Interviewer: The target is pyrrolidone-carboxylate peptidase from Alphaproteobacteria, possibly just one domain: MRHTVKTILVTGFSPFPGAPVNPTEKLMRRLPKRLGRNRSGACFVFHVLPTTWAGRWQVTEKLRLEIRPDAIVHFGVDGTRRTLNIETRAVNRATRVRPDAEGHSPGRPELGSGQQRARSATLPGRALLRAAGTAGAPAALSTDAGTYLCNATLWDSLGSGIPSIFVHVPSLPRGRRDRRPPFHVIEDAAVRLLQETARRLR

The starting binder is an antibody Fv: VH: EVQLVQSGAEVKKPGASVKVSCKASGYTFTEKVMHWVRQAPGQGLEWMGRIFPDSGKTNYAQKFQGRVTMTRDTSISTAYMELSRLRSDDTAVYYCARSILDYWGQGTLVTVSS VL: QSVLTQPPSVSEAPRQRVTISCSGSSSDFESGFFHWYQQLPGKAPKLLIYYNFLRAAGVSDRFSGSKSGTSASLAISGLQSEDEADYYCAAVDHSKAATVFGGGTKLTVL

Predicted complex (target, then binder):
């Protein structure tokens, strides 16, 4: 009988043009305190990815190789969202009209050179959606992670064969009439989602 | 093979201007930001600014704002840094470096002496 | 005014391990990505470590990087005489869209 602790790699992103405050960066700092050791038999490893085309791939690839995680959950901000969106699909496109945080653009409009046009998430999106909902977070499934760094990151992790999913979070509310979820709701939802991920790896 | 080749050493008098060039090869020039960094004799590295070659947009270190101008010519994959109203403490080696400063030019010594 | 502080010099015997620190003055460096450069006398700087812990191509695995909070460290194990150089850390200050260098550390191998 194997007594291995499952390891879950969890990532967020640093600030970038259009998101000078990235709640997923704060999330990576706060979640270790909320997710106690050996809970559900899982070890969570948290990292913030650079918001650059080359750097997000290089850092994530290194982390996958060193940690050898059993699952990967990526978090990213999308200011166009009003809810948490659990992304179930990545596409083989890289926008060349939106430079990254260091002003760089991808060399080609496609992430991979093969015939594959899309990759499906390999963690159970519906179960994770339900788990996030138990924290009272407004959440939905999505098949459109865009064609920028978030989509590219999910695409690469799915290509590794490690069970992976991406969670888009909305920008934090700006003032009392903004109905987007406050940070503590996002944090609670992430805790529940990650606990469910750990439960599913057993 | 990425290469950044800079223009040759220059001697200038106080009050003059200098323009250093940096010719890039081995990659797509417009995809990577270009930085300028200087190093006075016996001193550390000092960031001067950067240029985004696709748009021509720049960010300058506050210390050099108003004296430095960074430009580029995308047709010849060349970046330029011009520093005006030179004074003796501008004597330094000036480097171009791309992206996360992963490749550096050979450096250009600019000497400012009366 | 963001500052990265390095010790001016460190020294250690051959085959030993040395650590060079880089301390950020601002909480903004909590989210920072640190890069490390080696500068041999009379030469341009050379990238060693990027994004806190990635090794540049051709750099020996004797070099490693790490980050904790607003501080970063470069470790060099199995010290050799050719490691004698100046070492610089760098990070981006996002609020000013500027790169900040540490003051540099001269490494001497005794």
């Amino acid at each position: 009988m194997r007594h291995t602790v499952k390891t879950i790699l969890v990532t967020g992103f640093s600030p970038f043009p259009g998101a000078p405050v990235n709640p997923t960066e704060k999330l990576m700092r706060r979640l270790p305190k909320r997710l106690g050791r050996n809970r559900s038999g899982a070890c969570f490893v948290f990292h913030v990815l650079p918001t650059t085309w080359a750097g997000r791939w290089q850092v994530t690839e290194k982390l996958r190789l060193e940690i050898r995680p059993d699952a990967i959950v990526h978090f990213g901000v999308d200011g166009t969202r009003r809810t948490l969106n659990i992304e179930t699909r990545a596409v083989n496109r890289a926008t060349r009209v939106r430079p990254d945080a260091e002003g760089h653009s991808p060399g080609r409009p496609e992430l991979g050179s093969g015939q594959q046009r899309a990759r499906s998430a390999t963690l159970p999106g519906r179960a994770l959606l339900r788990a996030a909902g138990t924290a009272g977070a407004p959440a939905a499934l999505s098949t459109d992670a865009g064609t920028y760094l978030c989509n590219a990151t999910l695409w690469d992790s799915l290509g590794s064969g490690i069970p992976s999913i991406f969670v888009h979070v909305p920008s934090l509310p700006r003032g009392r009439r903004d109905r987007r979820p406050p940070f503590h709701v996002i944090e609670d939802a992430a805790v529940r989602l990650l606990q469910e991920t750990a439960r599913r790896l057993r | 093979e990425v290469q950044l080749v800079q223009s040759g050493a220059e001697v200038k008098k106080p009050g003059a201007s200098v323009k250093v060039s940096c010719k890039a090869s081995g990659y797509t020039f417009t995809e990577k930001v270009m930085h300028w960094v200087r190093q006075a004799p016996g001193q550390g590295l000092e960031w001067m600014g950067r240029i985004f070659p696709d748009s021509g947009k720049t960010n300058y270190a506050q210390k050099f704002q108003g004296r430095v101008t960074m430009t580029r010519d995308t047709s010849i994959s060349t970046a330029y840094m011009e520093l005006s109203r030179l004074r003796s403490d501008d004597t330094a080696v000036y480097y171009c470096a791309r992206s996360i400063l992963d490749y550096w030019g050979q450096g250009t010594l600019v000497t400012v002496s009366s | 005014q963001s500052v990265l502080t390095q010790p001016p010099s460190v020294s250690e015997a051959p085959r030993q391990r040395v650590t060079i620190s880089c301390s950020g003055s601002s909480s903004d460096f909590e989210s920072g990505f640190f890069h490390w450069y080696q500068q041999l006398p009379g030469k341009a700087p050379k990238l060693l470590i990027y994004y806190n812990f990635l090794r540049a191509a051709g750099v020996s695995d004797r070099f490693s990087g790490s980050k904790s909070g607003t501080s970063a460290s470069l470790a060099i194990s199995g010290l050799q005489s050719e490691d004698e150089a100046d070492y610089y850390c760098a990070a981006v200050d996002h609020s000013k869209a500027a790169t900040v260098f540490g003051g540099g550390t001269k490494l001497t191998v005794l």

H: and L: mark its heavy and light chains, each numbered sequentially, and target residues have no prefix. What does the site look like?

Designer: The light chain meets a strand carrying Val48 and Leu49, the adjoining Pro50 loop, and a helix running from Gly55 to Leu63. The heavy chain meets a loop around His104. Every structure here is computed, and each binding outcome reflects a model's assessment of the interface, not a measurement.

Interviewer: What happens with H:p.Ser99Thr and L:p.Phe53Val?

Designer: Predicted binding is far weaker. Originally, H:Ser99 in CDR-H3 hydrogen-bonds to His104, and L:Phe53 in CDR-L2 rests against Lys62 and Leu63. Valine may be too short to reach that helix, but the mutant has no reliable bound structure, and neither mutation can be singled out.

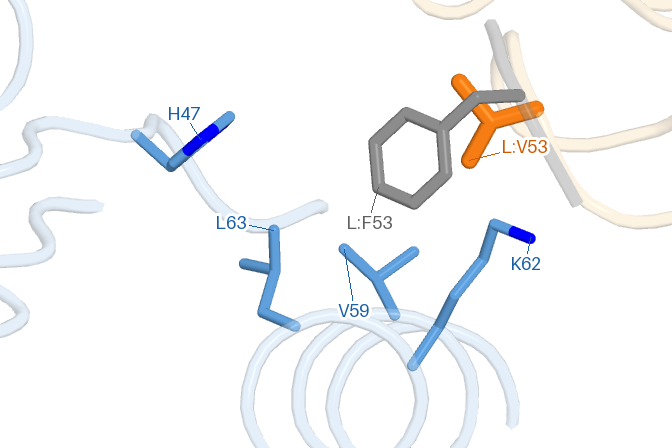
L:p.Phe53Val near Val59, Lys62 and Leu63, with the old side chain gray, the new one orange and target residues blue. In every panel, a dashed line is a polar contact in that particular model; the text follows the consensus of the predictions, so the two can differ.

Interviewer: And L:p.Tyr50Leu with L:p.Tyr51Phe?

Designer: That scores below the starting design. Framework residue L:Tyr50 packs against Gln58, which leucine only grazes. In CDR-L2, phenylalanine keeps the packing of L:Tyr51 on Pro50, Gly55 and Val59 but, lacking a hydroxyl, loses the hydrogen bonds to Thr52 and Glu102. Either loss could matter.

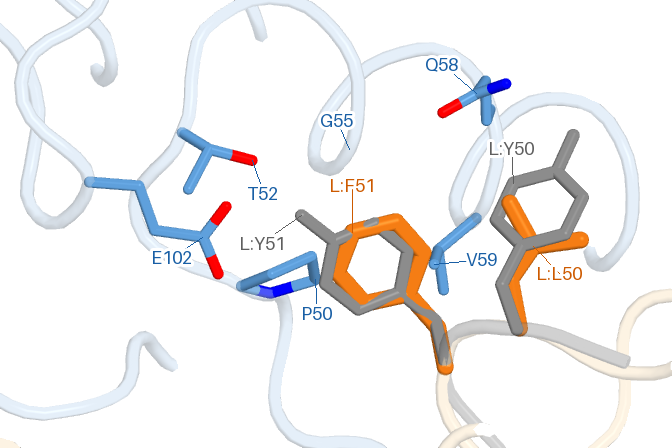
L:p.Tyr50Leu and L:p.Tyr51Phe near Pro50, Thr52, Gln58 and Glu102.

Interviewer: What about L:p.Phe53Tyr alone?

Designer: Predicted binding is reduced. The ring stays against Lys62 but leaves Leu63. The only chemical difference is a hydroxyl, so I infer that a polar tip fits this greasy stretch of helix poorly.

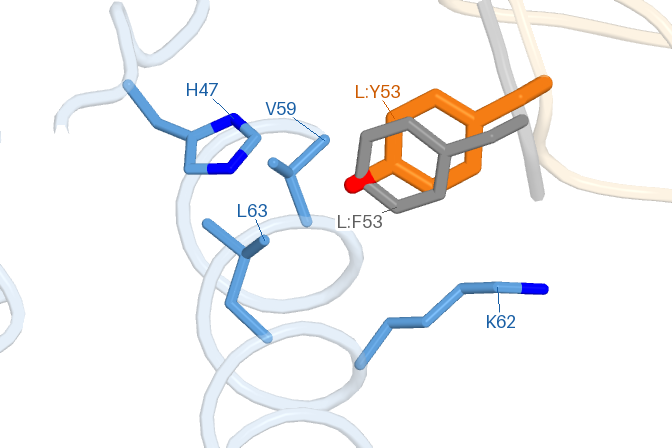
L:p.Phe53Tyr beside Val59, Lys62 and Leu63.

Interviewer: How do L:p.His94Gln and L:p.Ser95Ala fare?

Designer: They outperform the start in silico, and this becomes the best design so far. Neither original CDR-L3 residue has a steady contact. Glutamine now brushes Ser14 through Pro17 and Ala101, alanine makes no lasting contact, and L:Ser31 gains packing on Pro15. The loops may settle together more closely, though the credit belongs to the pair.

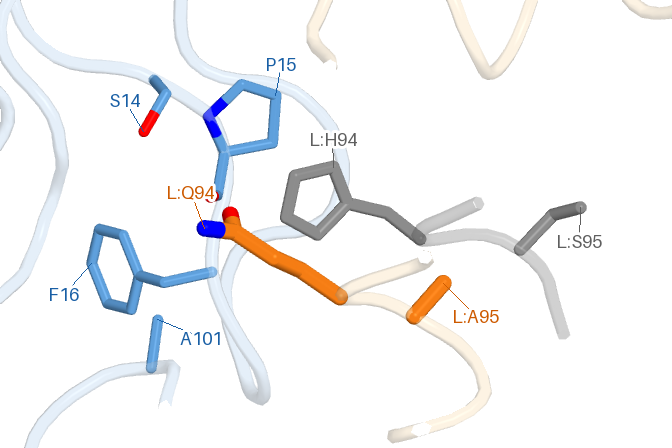
L:p.His94Gln and L:p.Ser95Ala near Ser14, Pro15, Phe16 and Ala101.

Interviewer: Building on that, what do L:p.Phe33Tyr and L:p.Arg55Ser do?

Designer: Predicted binding is weaker. L:Phe33 in CDR-L1 lies against Ser14, Val48, Leu49 and Pro50. Tyrosine trades the Val48 and Leu49 packing for a hydrogen bond to the Leu49 backbone, and L:Gln94 gains one to Ser14. Serine removes the positive charge of L:Arg55 near Lys62 but makes no steady contact. The lost packing may outweigh those apparent gains.

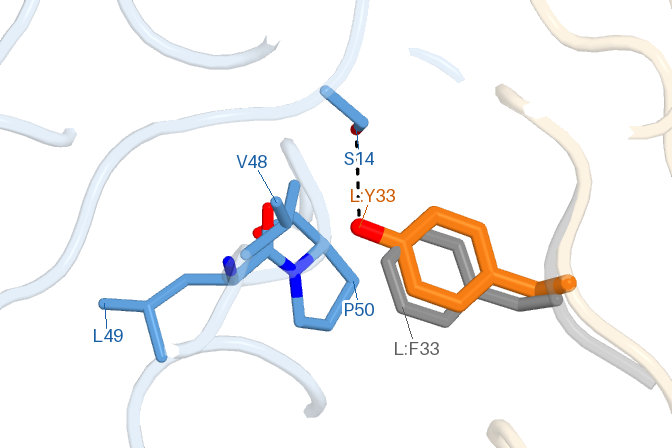
L:p.Phe33Tyr beside Ser14, Val48, Leu49 and Pro50.

Interviewer: What does L:p.Leu54Glu do?

Designer: Predicted binding is greatly reduced, with no dependable bound arrangement. L:Leu54 in CDR-L2 nestles against Gln58, Val59 and Lys62. Glutamate might seem a natural partner for lysine, but lysine also has a long hydrocarbon stem. This spot probably needs nonpolar packing, and burying a charge there would be costly.

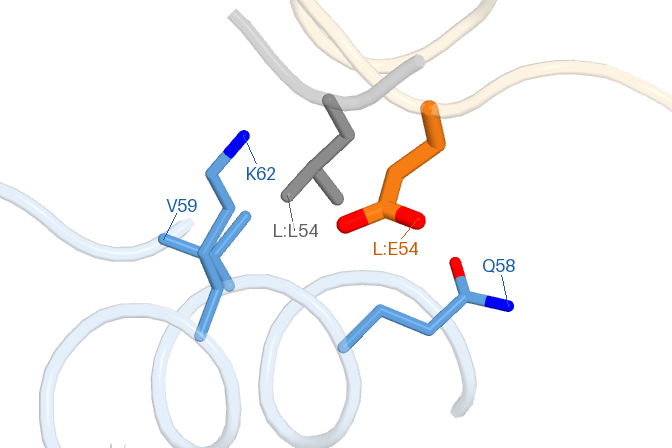
L:p.Leu54Glu beside Gln58, Val59 and Lys62.

Interviewer: Suppose we combine L:p.Glu30Lys, L:p.Phe33Ser and L:p.Phe53Tyr.

Designer: That scores far below the best design so far, and its placement is uncertain. L:Glu30 in CDR-L1 lies against Arg29, which could repel lysine. Serine removes the ring covering Val48 and Leu49. L:Phe53, now against Val59 and Lys62, takes a mutation already unfavorable alone. All three could contribute.

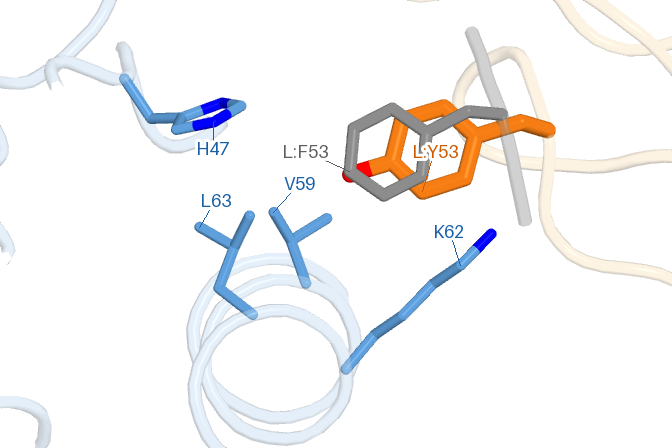
L:p.Phe53Tyr near His47, Val59, Lys62 and Leu63.

Interviewer: What about H:p.Ser99Gly, H:p.Ile100Val and L:p.Phe33Asp?

Designer: The design underperforms badly in silico, without a credible docked structure. In the best design so far, H:Ser99 and H:Ile100 only skim His104 and Glu102, respectively. I mainly suspect aspartate, which replaces a well-packed ring with a charge, but it is not isolated.

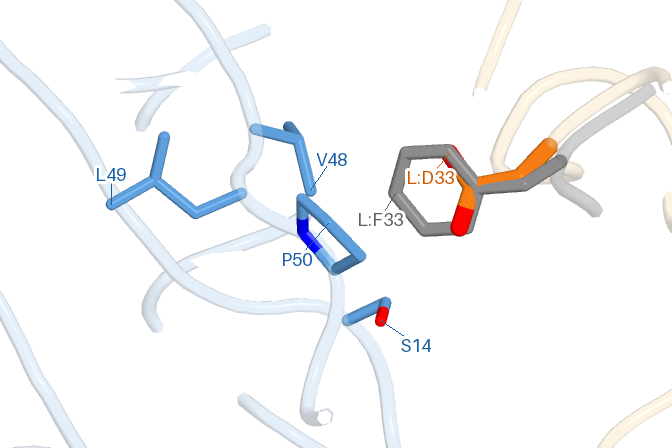
L:p.Phe33Asp near Ser14, Val48, Leu49 and Pro50.

Interviewer: And L:p.Phe33Val with L:p.Tyr51Val?

Designer: Predicted binding is much weaker, and the model cannot place the binder reliably. Both original rings contact Pro50, between them covering the strand and helix. Valine is hydrophobic but probably too small for that job, and it cannot make the tyrosine's hydrogen bonds.

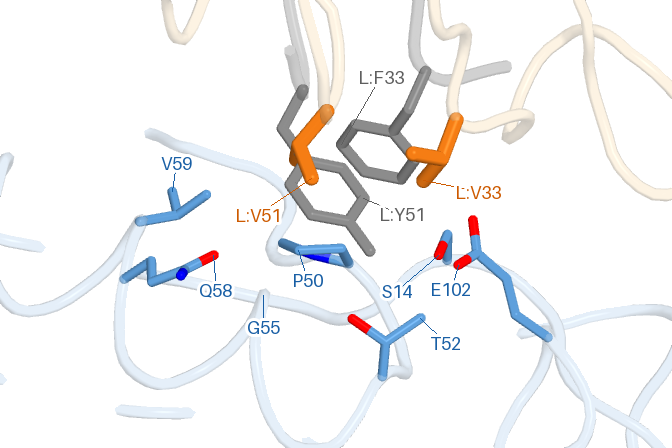
L:p.Phe33Val and L:p.Tyr51Val around Pro50, Thr52 and Val59.

Interviewer: How about L:p.Glu30Trp and L:p.Ser31Gly?

Designer: The pair scores below the best design so far. Tryptophan loses the glutamate's contact with Arg29 and finds no steady replacement. L:Ser31 packs on Pro15 and hydrogen-bonds to Glu25, whereas glycine merely brushes Ser14 and Glu25. This charged edge seems to suit the original polar residues better.

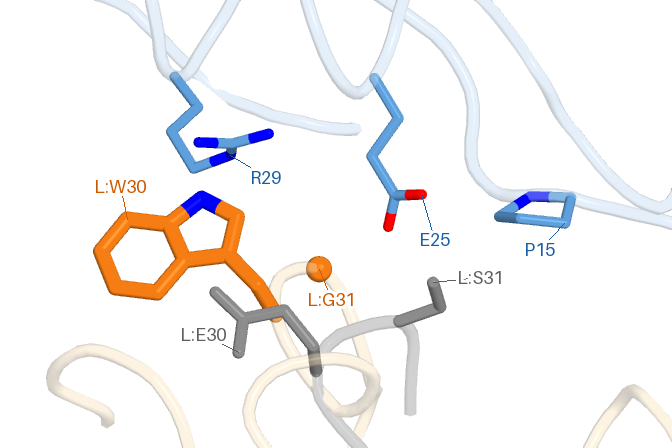
L:p.Glu30Trp and L:p.Ser31Gly near Pro15, Glu25 and Arg29.

Interviewer: What comes of H:p.Val33Leu with L:p.Leu54His?

Designer: Predicted binding is sharply reduced, leaving no trustworthy complex to inspect. H:Val33 in CDR-H1 sits against His104, where leucine could crowd the loop. Histidine brings a polar ring to the helix patch that L:Leu54 covers. That fits the glutamate result, although either mutation could be responsible.

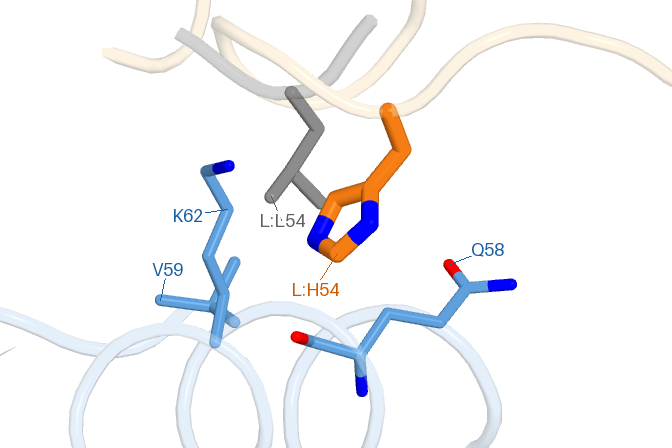
L:p.Leu54His near Gln58, Val59 and Lys62.

Interviewer: And L:p.Phe53His with L:p.Val92Asp?

Designer: It scores far lower, with the binding position unresolved. Histidine is more polar than the phenylalanine packed on Val59 and Lys62. L:Val92 in CDR-L3 has no steady target contact, so any harm from aspartate might come through the antibody's own loop structure.

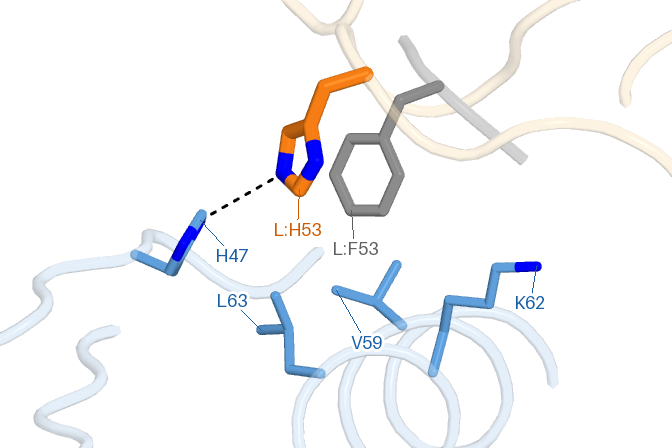
L:p.Phe53His beside Val59, Lys62 and Leu63.

Interviewer: What happens with H:p.Lys32Asn and L:p.Ser31Lys?

Designer: Predicted binding is far weaker, and no convincing complex emerges. H:Lys32 in CDR-H1 has only a glancing contact with His104 by now. Lysine replacing L:Ser31 could in principle pair with Glu25, but may be too long for the space beside Pro15. Their effects cannot be separated.

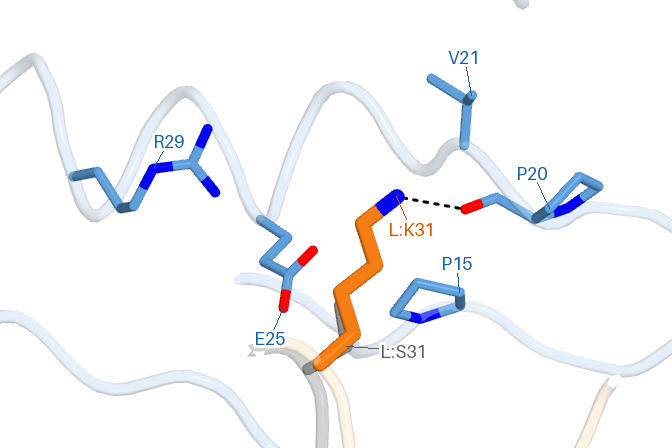
L:p.Ser31Lys near Pro15, Glu25 and Arg29.

Interviewer: What about H:p.Phe52Asn?

Designer: Predicted binding is improved, making this the best design so far. H:Phe52 in CDR-H2 packs against Gly103, while asparagine hardly reaches it. However, H:Val33 now packs on Gly103, and H:Arg50 gains a hydrogen bond to the Glu102 backbone. Removing the bulky ring plausibly lets the target loop approach those neighbors.

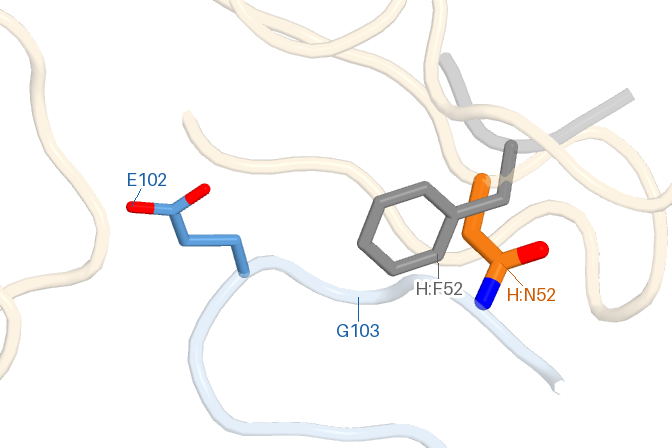
H:p.Phe52Asn beside Glu102 and Gly103.

Interviewer: On that background, how do H:p.Val33Ile and L:p.Leu54Asp fare?

Designer: They underperform heavily in silico, with no reliable binding geometry. Isoleucine adds bulk where H:Val33 meets Gly103 and His104. Aspartate puts a charge against Gln58, Val59 and Lys62, as glutamate does. That makes it the likelier cause, without clearing isoleucine.

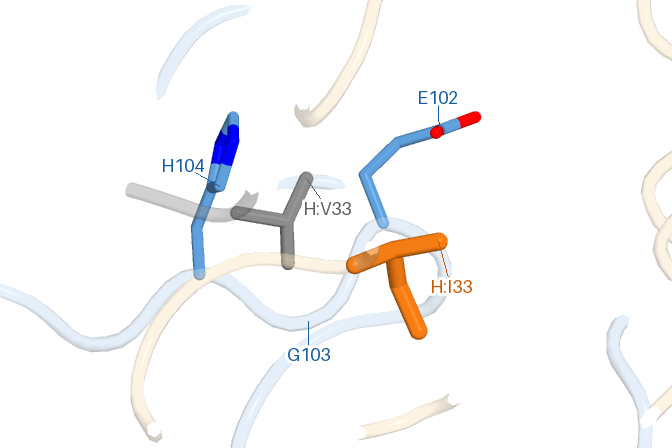
H:p.Val33Ile near Glu102, Gly103 and His104.

Interviewer: What about H:p.Glu31Lys, L:p.Gly32Met and L:p.Ala97Leu?

Designer: Predicted binding is stronger, so all three join the best design so far. In CDR-L3, leucine reaches Pro17 and Ala101, where alanine has no steady contact. In CDR-H1, lysine trades the glutamate's packing on Gly107 for light touches from Gly103 to Pro106. Methionine in CDR-L1, like the glycine it replaces, has no lasting contact.

Nearby, H:Val33 leaves His104 to pack on Glu102 and form a backbone-to-backbone hydrogen bond with it, while H:Arg50 switches to the Ala101 backbone. The new hydrophobic packing is an appealing explanation, but no mutation is isolated.

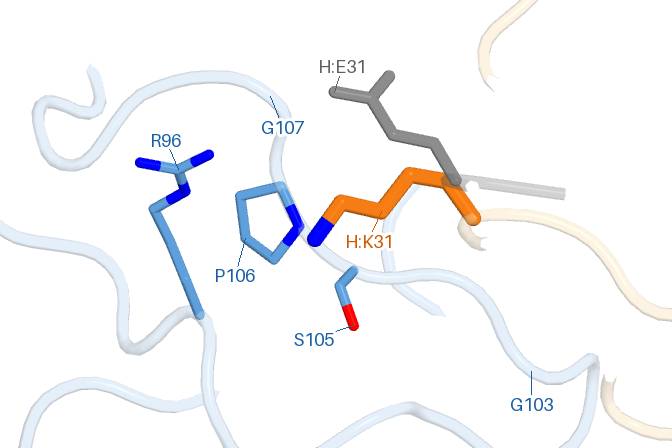
H:p.Glu31Lys near Arg96, Gly103, Ser105, Pro106 and Gly107.

Interviewer: And H:p.Lys32Arg, H:p.Arg50Gly and H:p.Ser99Pro?

Designer: That scores below the best design so far. Arginine packs against and hydrogen-bonds to His104, and proline packs on Glu102, both replacing faint contacts. Glycine, however, gives up the hydrogen bond from H:Arg50 in CDR-H2 to the Ala101 backbone. That loss may dominate, or proline may strain CDR-H3.

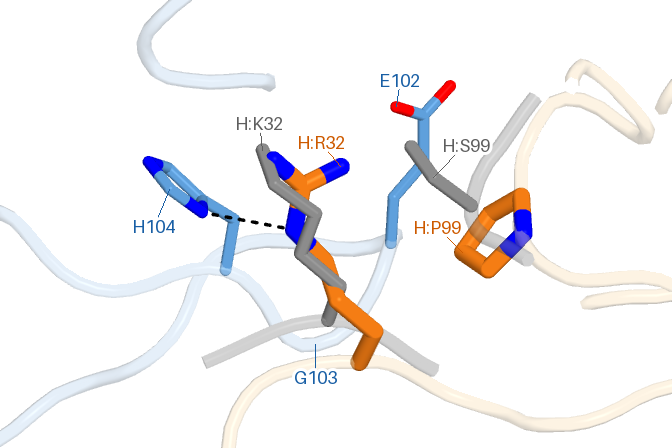
H:p.Lys32Arg and H:p.Ser99Pro near Glu102, Gly103 and His104.

Interviewer: Which design comes out best overall?

Designer: The one carrying H:p.Glu31Lys, H:p.Phe52Asn, L:p.Gly32Met, L:p.His94Gln, L:p.Ser95Ala and L:p.Ala97Leu. Its predicted binding is far stronger than the start's, and its interface is confidently modelled.

Its sequence is: VH: EVQLVQSGAEVKKPGASVKVSCKASGYTFTKKVMHWVRQAPGQGLEWMGRINPDSGKTNYAQKFQGRVTMTRDTSISTAYMELSRLRSDDTAVYYCARSILDYWGQGTLVTVSS VL: QSVLTQPPSVSEAPRQRVTISCSGSSSDFESMFFHWYQQLPGKAPKLLIYYNFLRAAGVSDRFSGSKSGTSASLAISGLQSEDEADYYCAAVDQAKLATVFGGGTKLTVL

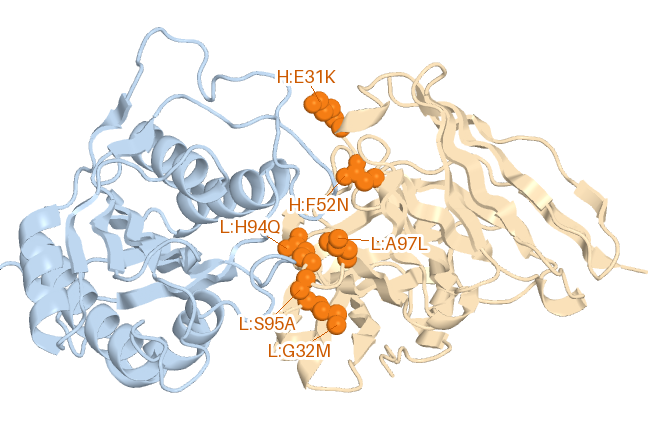
The whole final complex, with the target pale blue, the binder pale orange and side chains that differ from the start as orange spheres.

Interviewer: So what does this target want from a binder?

Designer: The predictions favor keeping the light chain's hydrophobic core: L:Phe33 on the strand and Pro50, and L:Phe53 and L:Leu54 on the helix. Tyrosines at L:50 and L:51 add packing plus hydrogen bonds to Gln58 and Thr52, while a small polar L:Ser31 suits Glu25.

Around that core, they favor an engaged CDR-L3. In the final model, L:Gln94 hydrogen-bonds to Ser14 and Thr51, L:Ala95 packs on Pro15 and Phe16, and L:Leu97 covers Pro17 and Ala101. On the heavy chain, they favor asparagine over a bulky ring at H:52, with H:Val33 and H:Arg50 holding the target loop's backbone.

They disfavor a charge at L:54 and an added hydroxyl at L:53. Shrinking the core rings or making them polar also looks risky, though that evidence mostly comes from combined mutations. Even a new hydrogen bond may not repay the loss of snug nonpolar packing.